# Mutational analysis of a nanobody against RusA

## Sequences and site

Target, crossover junction endodeoxyribonuclease RusA: MIHLTLPYPPTVNHYWGTAGKRRYIKPDGIKFRNAVVAIVLQNKADKKLSERVMVDIKAYMPDRRKRDLDNINKAIFDALIHSGVILDDEQIDVLHSERKEVIKGGRIELSISKLGA

Starting nanobody: QVQLQQSGGGLVQAGGSLRLSCAASGRTSDLKVIGWFRQAPGKEREFVGGIRWRRGITTYADSVRGRFTISRDDAKATVYLQMNSLKPEDTAVYYCATSPRGYIMLRYEDYDIWGQGTQVTVSS

Predicted structure:
Amino acid sequence: MIHLTLPYPPTVNHYWGTAGKRRYIKPDGIKFRNAVVAIVLQNKADKKLSERVMVDIKAYMPDRRKRDLDNINKAIFDALIHSGVILDDEQIDVLHSERKEVIKGGRIELSISKLGA
Amino acid sequence: QVQLQQSGGGLVQAGGSLRLSCAASGRTSDLKVIGWFRQAPGKEREFVGGIRWRRGITTYADSVRGRFTISRDDAKATVYLQMNSLKPEDTAVYYCATSPRGYIMLRYEDYDIWGQGTQVTVSS
């Protein structure tokens, strides 16, 4: 089981941009990715898991606005792949995503466990 | 859009079995996941189990593991919940649900489309 505490991700509109049919990562997305890489290396969590996994996300919200958890999950999965925790988001079969209380700046508590172990 | 029609259910004695059906119609090529939930009076909907269509992967809540089995019929776009060794605490309205997201999600709030519900009553 892998446990990580991550910063709250930027919104999808501040993470990804489009130019015609092409997608690119915006500066806030790069900043988030780099922060996650540092946390993953610090925790020695770059395991390159190839197994099927369950992901558990506790999202401590930065404010009381309605926010789409699906969008923050996409940013988190992108960063997990980029940092080498998992290889592909198609490995994720089971997802538990939960809104927690508001805290200043927000925070993500993440757990990854192998299925069938 | 996808619509879900449930059937099955009813009254059964403890130790008995029932099979619930959840038939999808409409744009069934978009079907990626079916979750099963149940709601007892005065309680929130709780996860029972789910199936991911791509590989037929199933998962179950601890309270039903080993007693309930989820299967599918691809040709009929139908999911079945086989409930064996039923207990009075399994008494609830059972719902199937789906989402455009391709994961089995444990929270009922994460599902967009719901079946109409089927009463299951287990007497002692």
């Amino acid at each position: 089981m892998i446990h990580l505490t991550l910063p709250y991700p930027p919104t999808v509109n501040h993470y990804w941009g489009t130019a015609g049919k092409r997608r690119y990562i915006k500066p806030d997305g790069i900043k988030f990715r780099n922060a996650v890489v540092a946390i993953v290396l610090q925790n020695k969590a770059d395991k390159k898991l190839s197994e099927r996994v369950m992901v558990d996300i506790k999202a401590y919200m930065p404010d009381r606005r309605k926010r789409d958890l699906d969008n923050i999950n996409k940013a988190i999965f992108d960063a997990l792949i980029h940092s080498g925790v998992i290889l592909d988001d198609e490995q994720i079969d089971v997802l538990h995503s939960e809104r927690k209380e508001v805290i200043k700046g927000g925070r993500i508590e993440l757990s990854i466990s192998k299925l069938g172990a | 859009q996808v619509q879900l029609q449930q059937s099955g259910g009813g009254l059964v004695q403890a130790g008995g079995s029932l099979r619930l059906s959840c038939a999808a119609s409409g744009r069934t090529s978009d079907l990626k996941v079916i979750g099963w939930f149940r709601q007892a009076p005065g309680k929130e909907r709780e996860f029972v189990g789910g199936i991911r269509w791509r590989r037929g992967i199933t998962t179950y809540a601890d309270s039903v593991r080993g007693r309930f089995t989820i299967s599918r019929d691809d040709a009929k776009a139908t999911v079945y919940l086989q409930m064996n060794s039923l207990k009075p605490e399994d008494t609830a309205v059972y719902y199937c649900a789906t989402s455009p997201r391709g994961y089995i999600m444990l929270r009922y709030e994460d599902y967009d489309i719901w079946g109409q519900g089927t009463q299951v009553t287990v007497s002692s």

The site centred on a target strand, Val94 to Ser97, and the preceding loop. The binder's CDR3 paired with it backbone to backbone, while CDR2 lay against target Asp93 and Val94. Numbering is sequential along each chain, not by an antibody scheme. Nothing was measured in the laboratory: structures and outcomes alike were computed.

## CDR2 and the strand pairing

In round 1, lysine in place of binder Ile57 and phenylalanine in place of Ile104 severely compromised predicted affinity. Ile57 had rested on target Asp93, and Ile104 had formed backbone hydrogen bonds with target Asp93 and Leu95 while touching Val94. The variant could not be placed reliably.

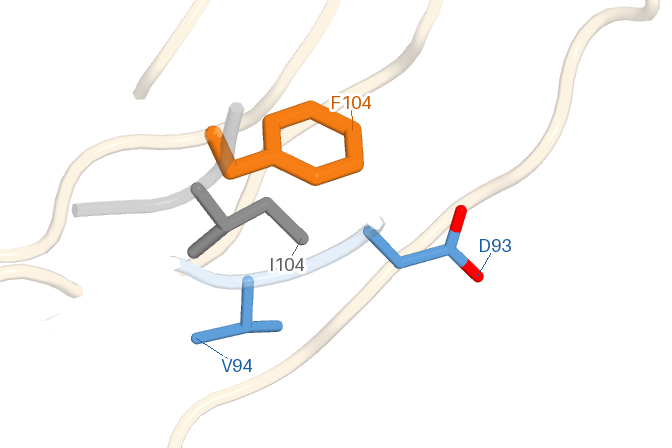
Phenylalanine in place of Ile104 near target Asp93 and Val94, with the old side chain gray, the new one orange and target residues blue. Dashes in these pictures mark polar contacts in a single prediction; the description keeps to bonds found in a majority of the models.

In round 2, with aspartate in place of binder Arg55 and leucine in place of Ile104, computed affinity declined steeply. Arg55 had sat near the similarly charged target Arg52, so an acid might have suited, but no dependable complex emerged to show its effect.

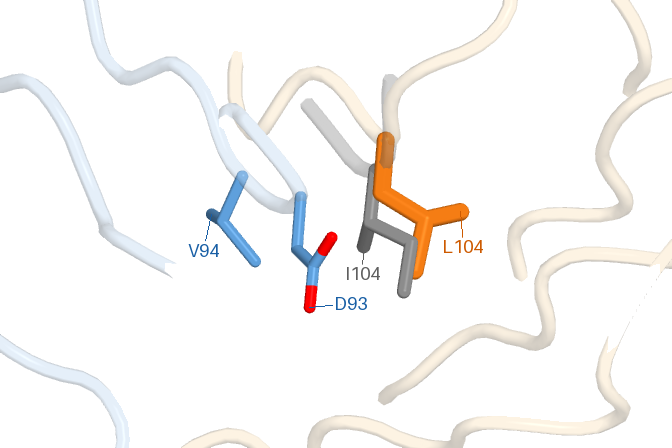
Leucine in place of Ile104, beside target Asp93 and Val94.

The round 3 form, with histidine in place of binder Arg52 and threonine in place of Arg55, was predicted to grip less tightly. Binder Arg52 had made a salt bridge to target Asp93 and hydrogen bonds to the backbone of Glu90 and Ile92. His52 packed against and hydrogen-bonded to Asp93 alone, which Thr55 merely grazed, suggesting that this acid needed a positive partner.

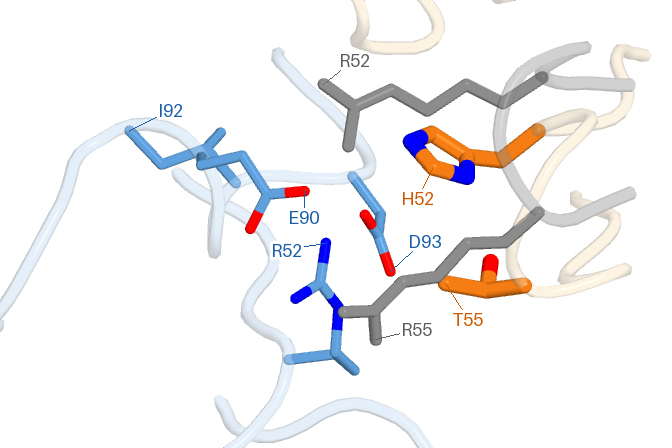
Histidine and threonine in place of Arg52 and Arg55, with target Arg52, Glu90, Ile92 and Asp93.

In round 4, lysine in place of binder Ile104 and histidine in place of Arg107 left a much weaker predicted binder. Both original residues had held the target strand, Arg107 along His96 to Glu98. No credible binding mode remained to explain the loss.

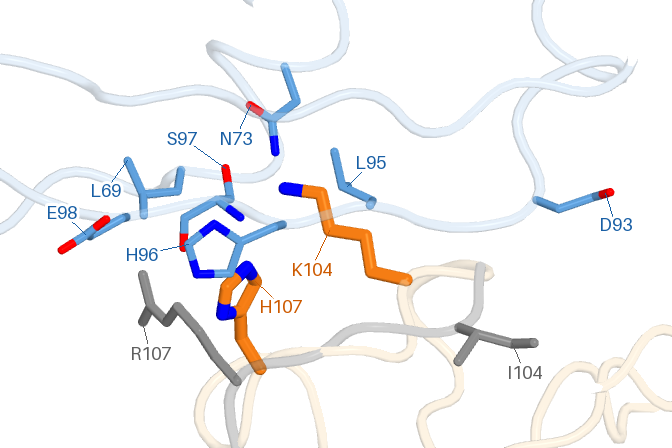
Lysine and histidine in place of Ile104 and Arg107, overlaid on the parent pose near target Asp93, Leu95 and Ser97.

Round 5, aspartate in place of binder Arg52 and phenylalanine in place of Arg54, was predicted to be strongly affinity-reducing. Arg54 had only brushed target Glu90. The new geometry was uncertain, but Asp52 may have been repelled by target Glu90 and Asp93.

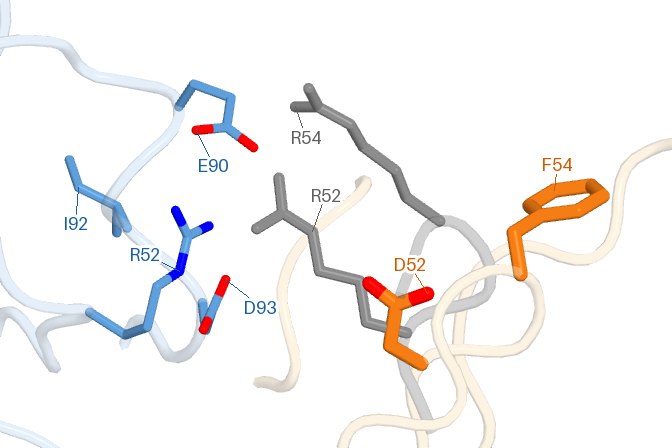
Aspartate and phenylalanine in place of Arg52 and Arg54, near target Glu90 and Asp93.

Introduced in round 6, asparagine in place of binder Arg54 and phenylalanine in place of Ile57 improved predicted affinity. Position 54 stayed marginal, whereas Phe57 reached beyond target Asp93 to Val94 and Leu115. Covering these hydrophobic side chains probably helped, and the variant became the parent sequence.

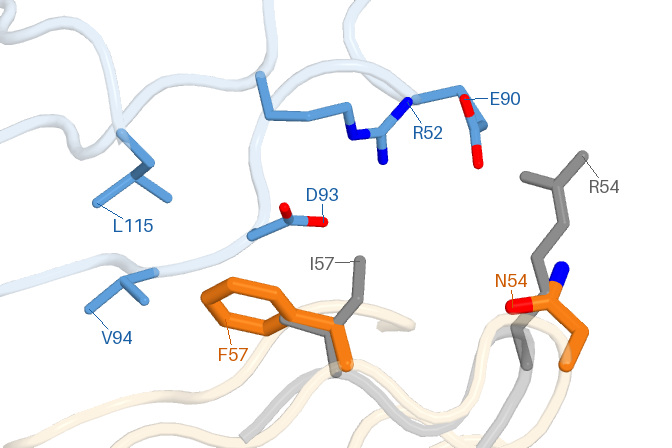
Asparagine and phenylalanine in place of Arg54 and Ile57, with target Glu90, Asp93, Val94 and Leu115.

## Around target Asp93 and Leu95

In round 7, with arginine in place of binder Asn54 and glutamine in place of Met105, computed affinity improved over the parent sequence. The restored Arg54 still skimmed target Glu90, and Gln105 lay on Leu95 as methionine had, so these contacts did not explain the gain. Both mutations were carried forward.

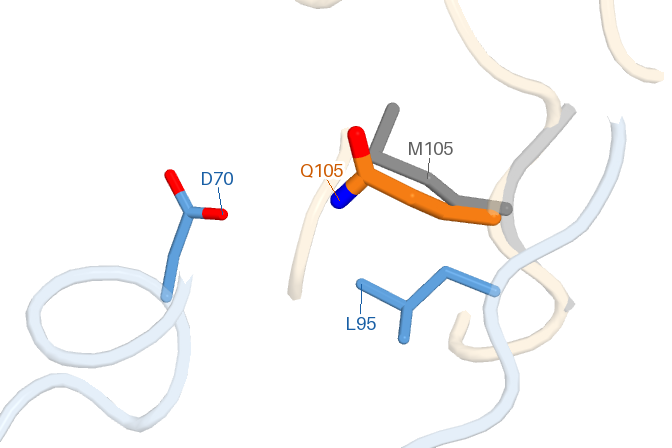
Glutamine in place of Met105, with target Asp70 and Leu95.

The round 8 form, with asparagine in place of binder Arg52 and methionine in place of Leu106, was expected to hold less tightly. Asn52 gave up salt bridges to target Glu90 and Asp93. Met106 kept the backbone bond to target Leu95 and the contact with His96, but lost Val94.

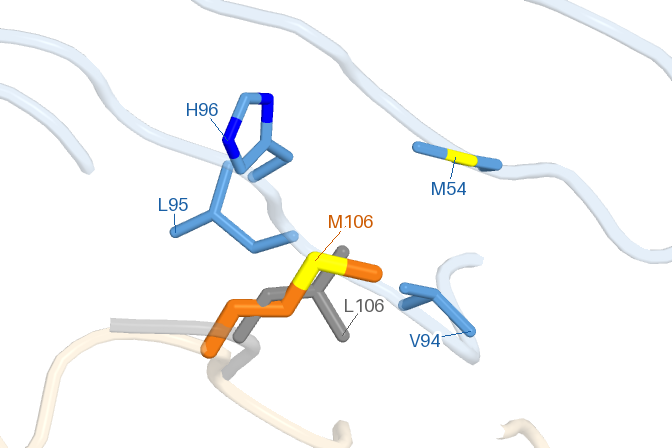
Methionine in place of Leu106, with target Met54, Val94, Leu95 and His96.

In round 9, tyrosine in place of binder Arg52 and glutamate in place of Ile104 left predicted binding far weaker. No trustworthy arrangement was found. Removing a cation and adding an acid near target Asp93 may have been unfavorable.

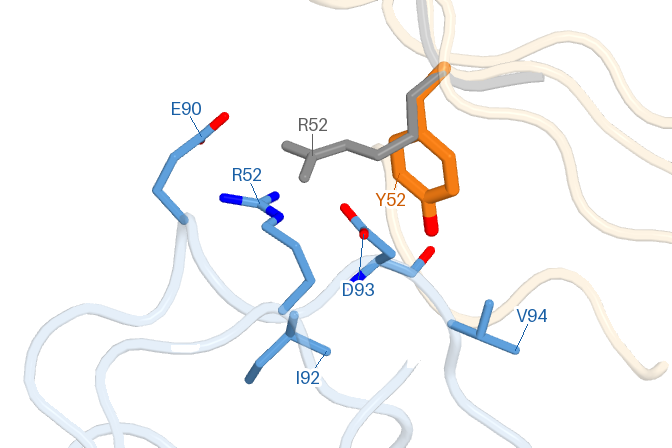
Tyrosine in place of Arg52, overlaid on the parent pose near target Glu90, Ile92 and Asp93.

Round 10, tryptophan in place of binder Tyr103 and glutamate in place of Asp110, was computed to be sharply affinity-reducing. Tyr103 had nestled against target Phe77, Ile92, Asp93 and Leu95, and Asp110 had faced target Asp68 and Asp70. The larger ring may have fitted poorly, although the variant's placement was unresolved.

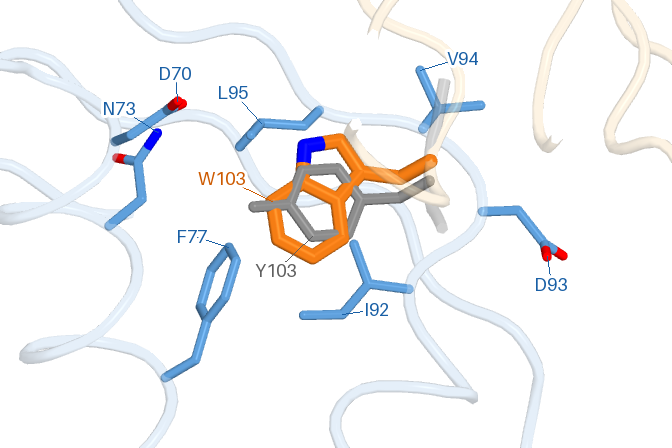
Tryptophan in place of Tyr103, among target Phe77, Ile92, Asp93 and Leu95.

In round 11, serine in place of binder Gln105 and histidine in place of Leu106 greatly compromised predicted affinity. Ser105 scarcely reached target Leu95, and His106 lost Val94. The backbone bond survived, pointing to lost side-chain packing as the likely cause.

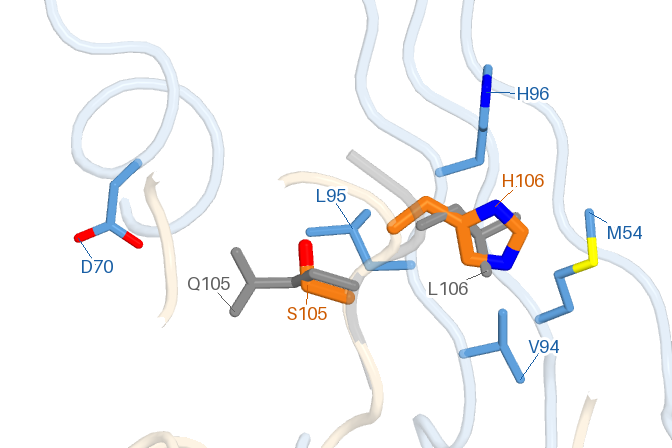
Serine and histidine in place of Gln105 and Leu106, with target Val94, Leu95 and His96.

In round 12, with valine in place of binder Ile104 and histidine in place of Arg107, modelled affinity fell far below that of the parent sequence. Val104 preserved both backbone bonds. His107 lost arginine's packing on target Leu69 and hardly met Ser97, making it the more visible suspect.

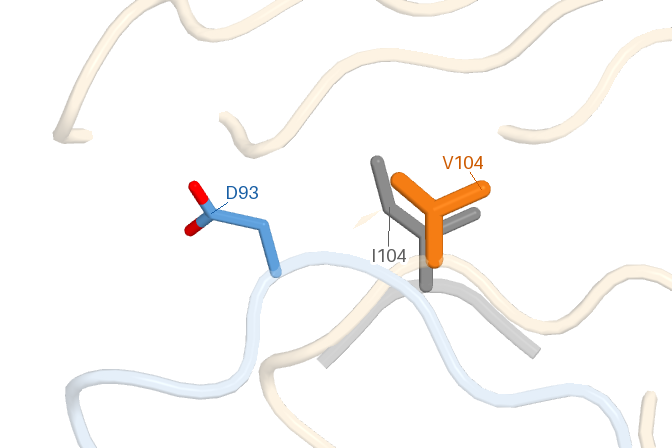
Valine in place of Ile104, beside target Asp93.

The round 13 form, with asparagine in place of binder Arg52 and glutamine in place of Arg54, was predicted to grip about as tightly, and was not retained. Neither new residue made lasting contact, but binder Arg55 took up a salt bridge with target Asp93, perhaps compensating. That bridge had not appeared in round 8, so its absence or Met106 could explain the earlier decline.

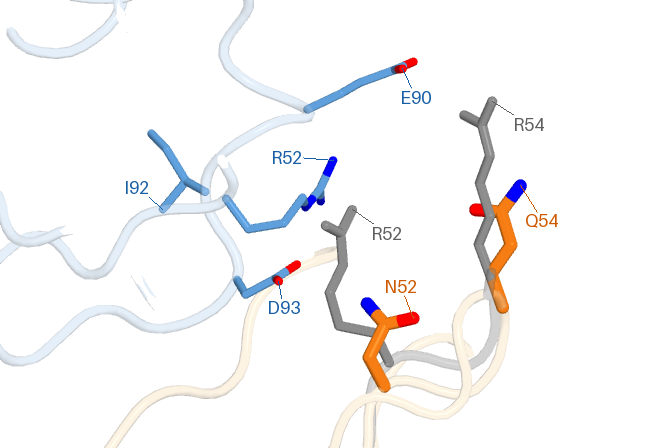
Asparagine and glutamine in place of Arg52 and Arg54, near target Glu90 and Asp93.

## The aromatic contacts and their neighbors

In round 14, tryptophan in place of binder Tyr103 and alanine in place of Asp110 left a weaker predicted binder. Trp103 kept the hydrophobic contacts but lost target Asp93. Since Ala110 removed a potential repulsion from target Asp68 and Asp70, tryptophan seemed the likelier liability.

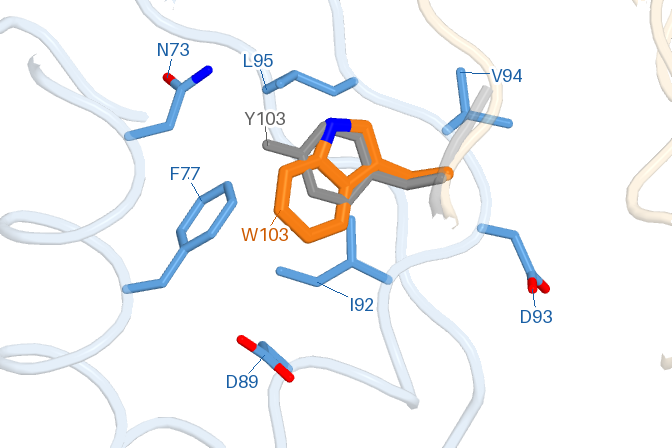
Tryptophan in place of Tyr103, with target Phe77, Ile92, Asp93 and Leu95.

Round 15, tryptophan in place of binder Phe57 and isoleucine in place of Thr59, was predicted to be heavily affinity-reducing. Ile59 still met target Val94, but Trp57 exchanged Asp93, Val94 and Leu115 for target Arg52, suggesting that it was too bulky for that patch.

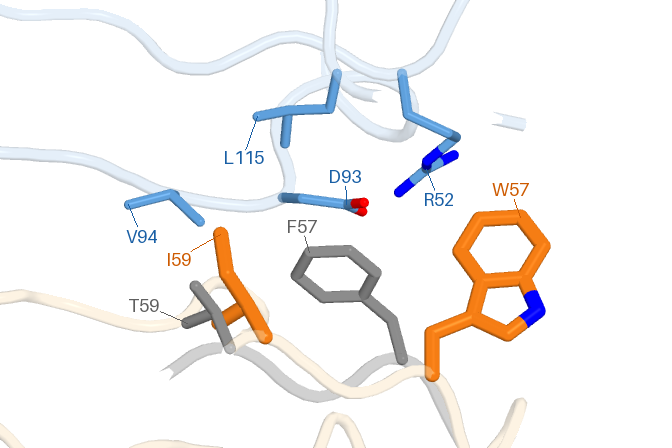
Tryptophan and isoleucine in place of Phe57 and Thr59, with target Arg52, Asp93, Val94 and Leu115.

Introduced in round 16, isoleucine in place of binder Arg52 and aspartate in place of Gly56 improved predicted affinity. Ile52 gave up arginine's polar bonds but still leaned on target Asp93, which now paired with binder Arg55. Asp56 made no persistent contact. Less repulsion from target Arg52 was a plausible explanation, and both mutations entered the parent sequence.

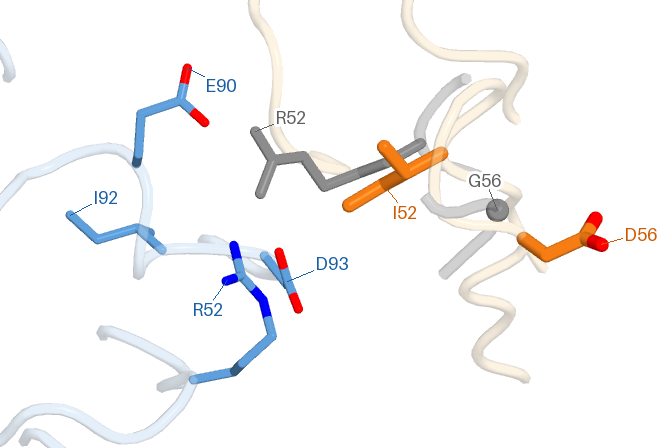
Isoleucine and aspartate in place of Arg52 and Gly56, with target Arg52, Glu90, Ile92 and Asp93.

In round 17, with isoleucine in place of binder Gly102 and histidine in place of Arg107, computed affinity declined steeply. Gly102 had grazed target Ile92, whereas Ile102 pressed on Glu90. His107 again lost packing on target Leu69 and Ser97, and a new salt bridge from binder Glu109 to target Arg99 apparently failed to compensate.

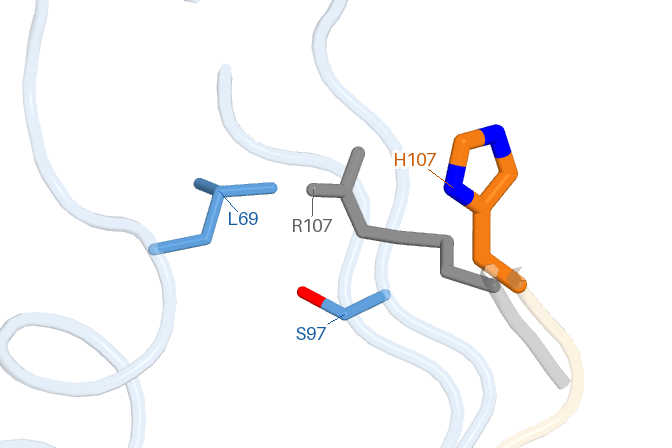
Histidine in place of Arg107, with target Leu69 and Ser97.

The round 18 form, with alanine in place of binder Phe57 and lysine in place of Leu106, was predicted to grip less tightly. Lys106 retained leucine's contacts, while Ala57 lost target Val94 and Leu115 and scarcely reached Asp93. The missing ring was the more probable cause.

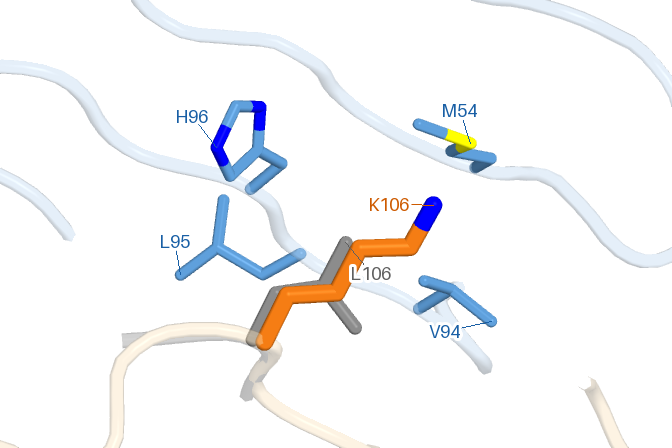
Lysine in place of Leu106, with target Met54, Val94, Leu95 and His96.

## The whole interface

The best design came from round 16 and was predicted to bind far better than the starting nanobody, from which it differed by Ile52, Asp56, Phe57 and Gln105.

Final sequence: QVQLQQSGGGLVQAGGSLRLSCAASGRTSDLKVIGWFRQAPGKEREFVGGIIWRRDFTTYADSVRGRFTISRDDAKATVYLQMNSLKPEDTAVYYCATSPRGYIQLRYEDYDIWGQGTQVTVSS

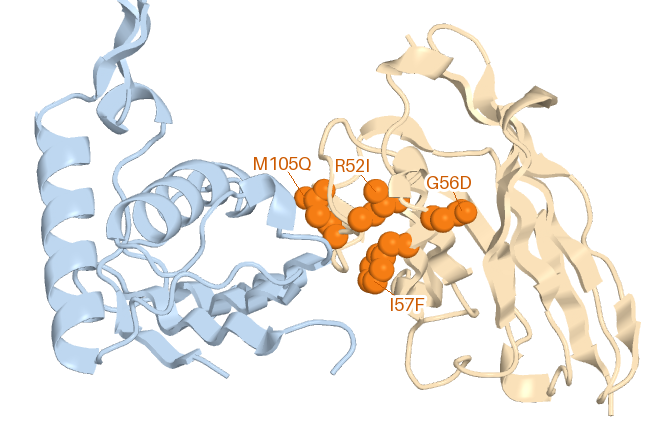
The final complex, with the target pale blue, the binder pale orange and side chains that differ from the start as orange spheres.

Because mutations came in pairs, preferences at single positions remained inferences. In CDR3, the predictions favored backbone pairing with target Asp93 and Leu95 through aliphatic Ile104 and Leu106. They also favored Tyr103 on the hydrophobic patch around target Phe77, Gln105 on target Leu95, and the long Arg107 reaching target Leu69 and Ser97. In CDR2, they favored Phe57 over target Val94 and Leu115, and a positive partner for target Asp93. With binder Arg55 in that role, position 52 could be hydrophobic.

The predictions disfavored every variant that replaced binder Ile104 or Leu106, even conservatively. They also argued against histidine at 107, tryptophan at 57 or 103, alanine or lysine at 57, and removing the arginines at 52 and 55 together.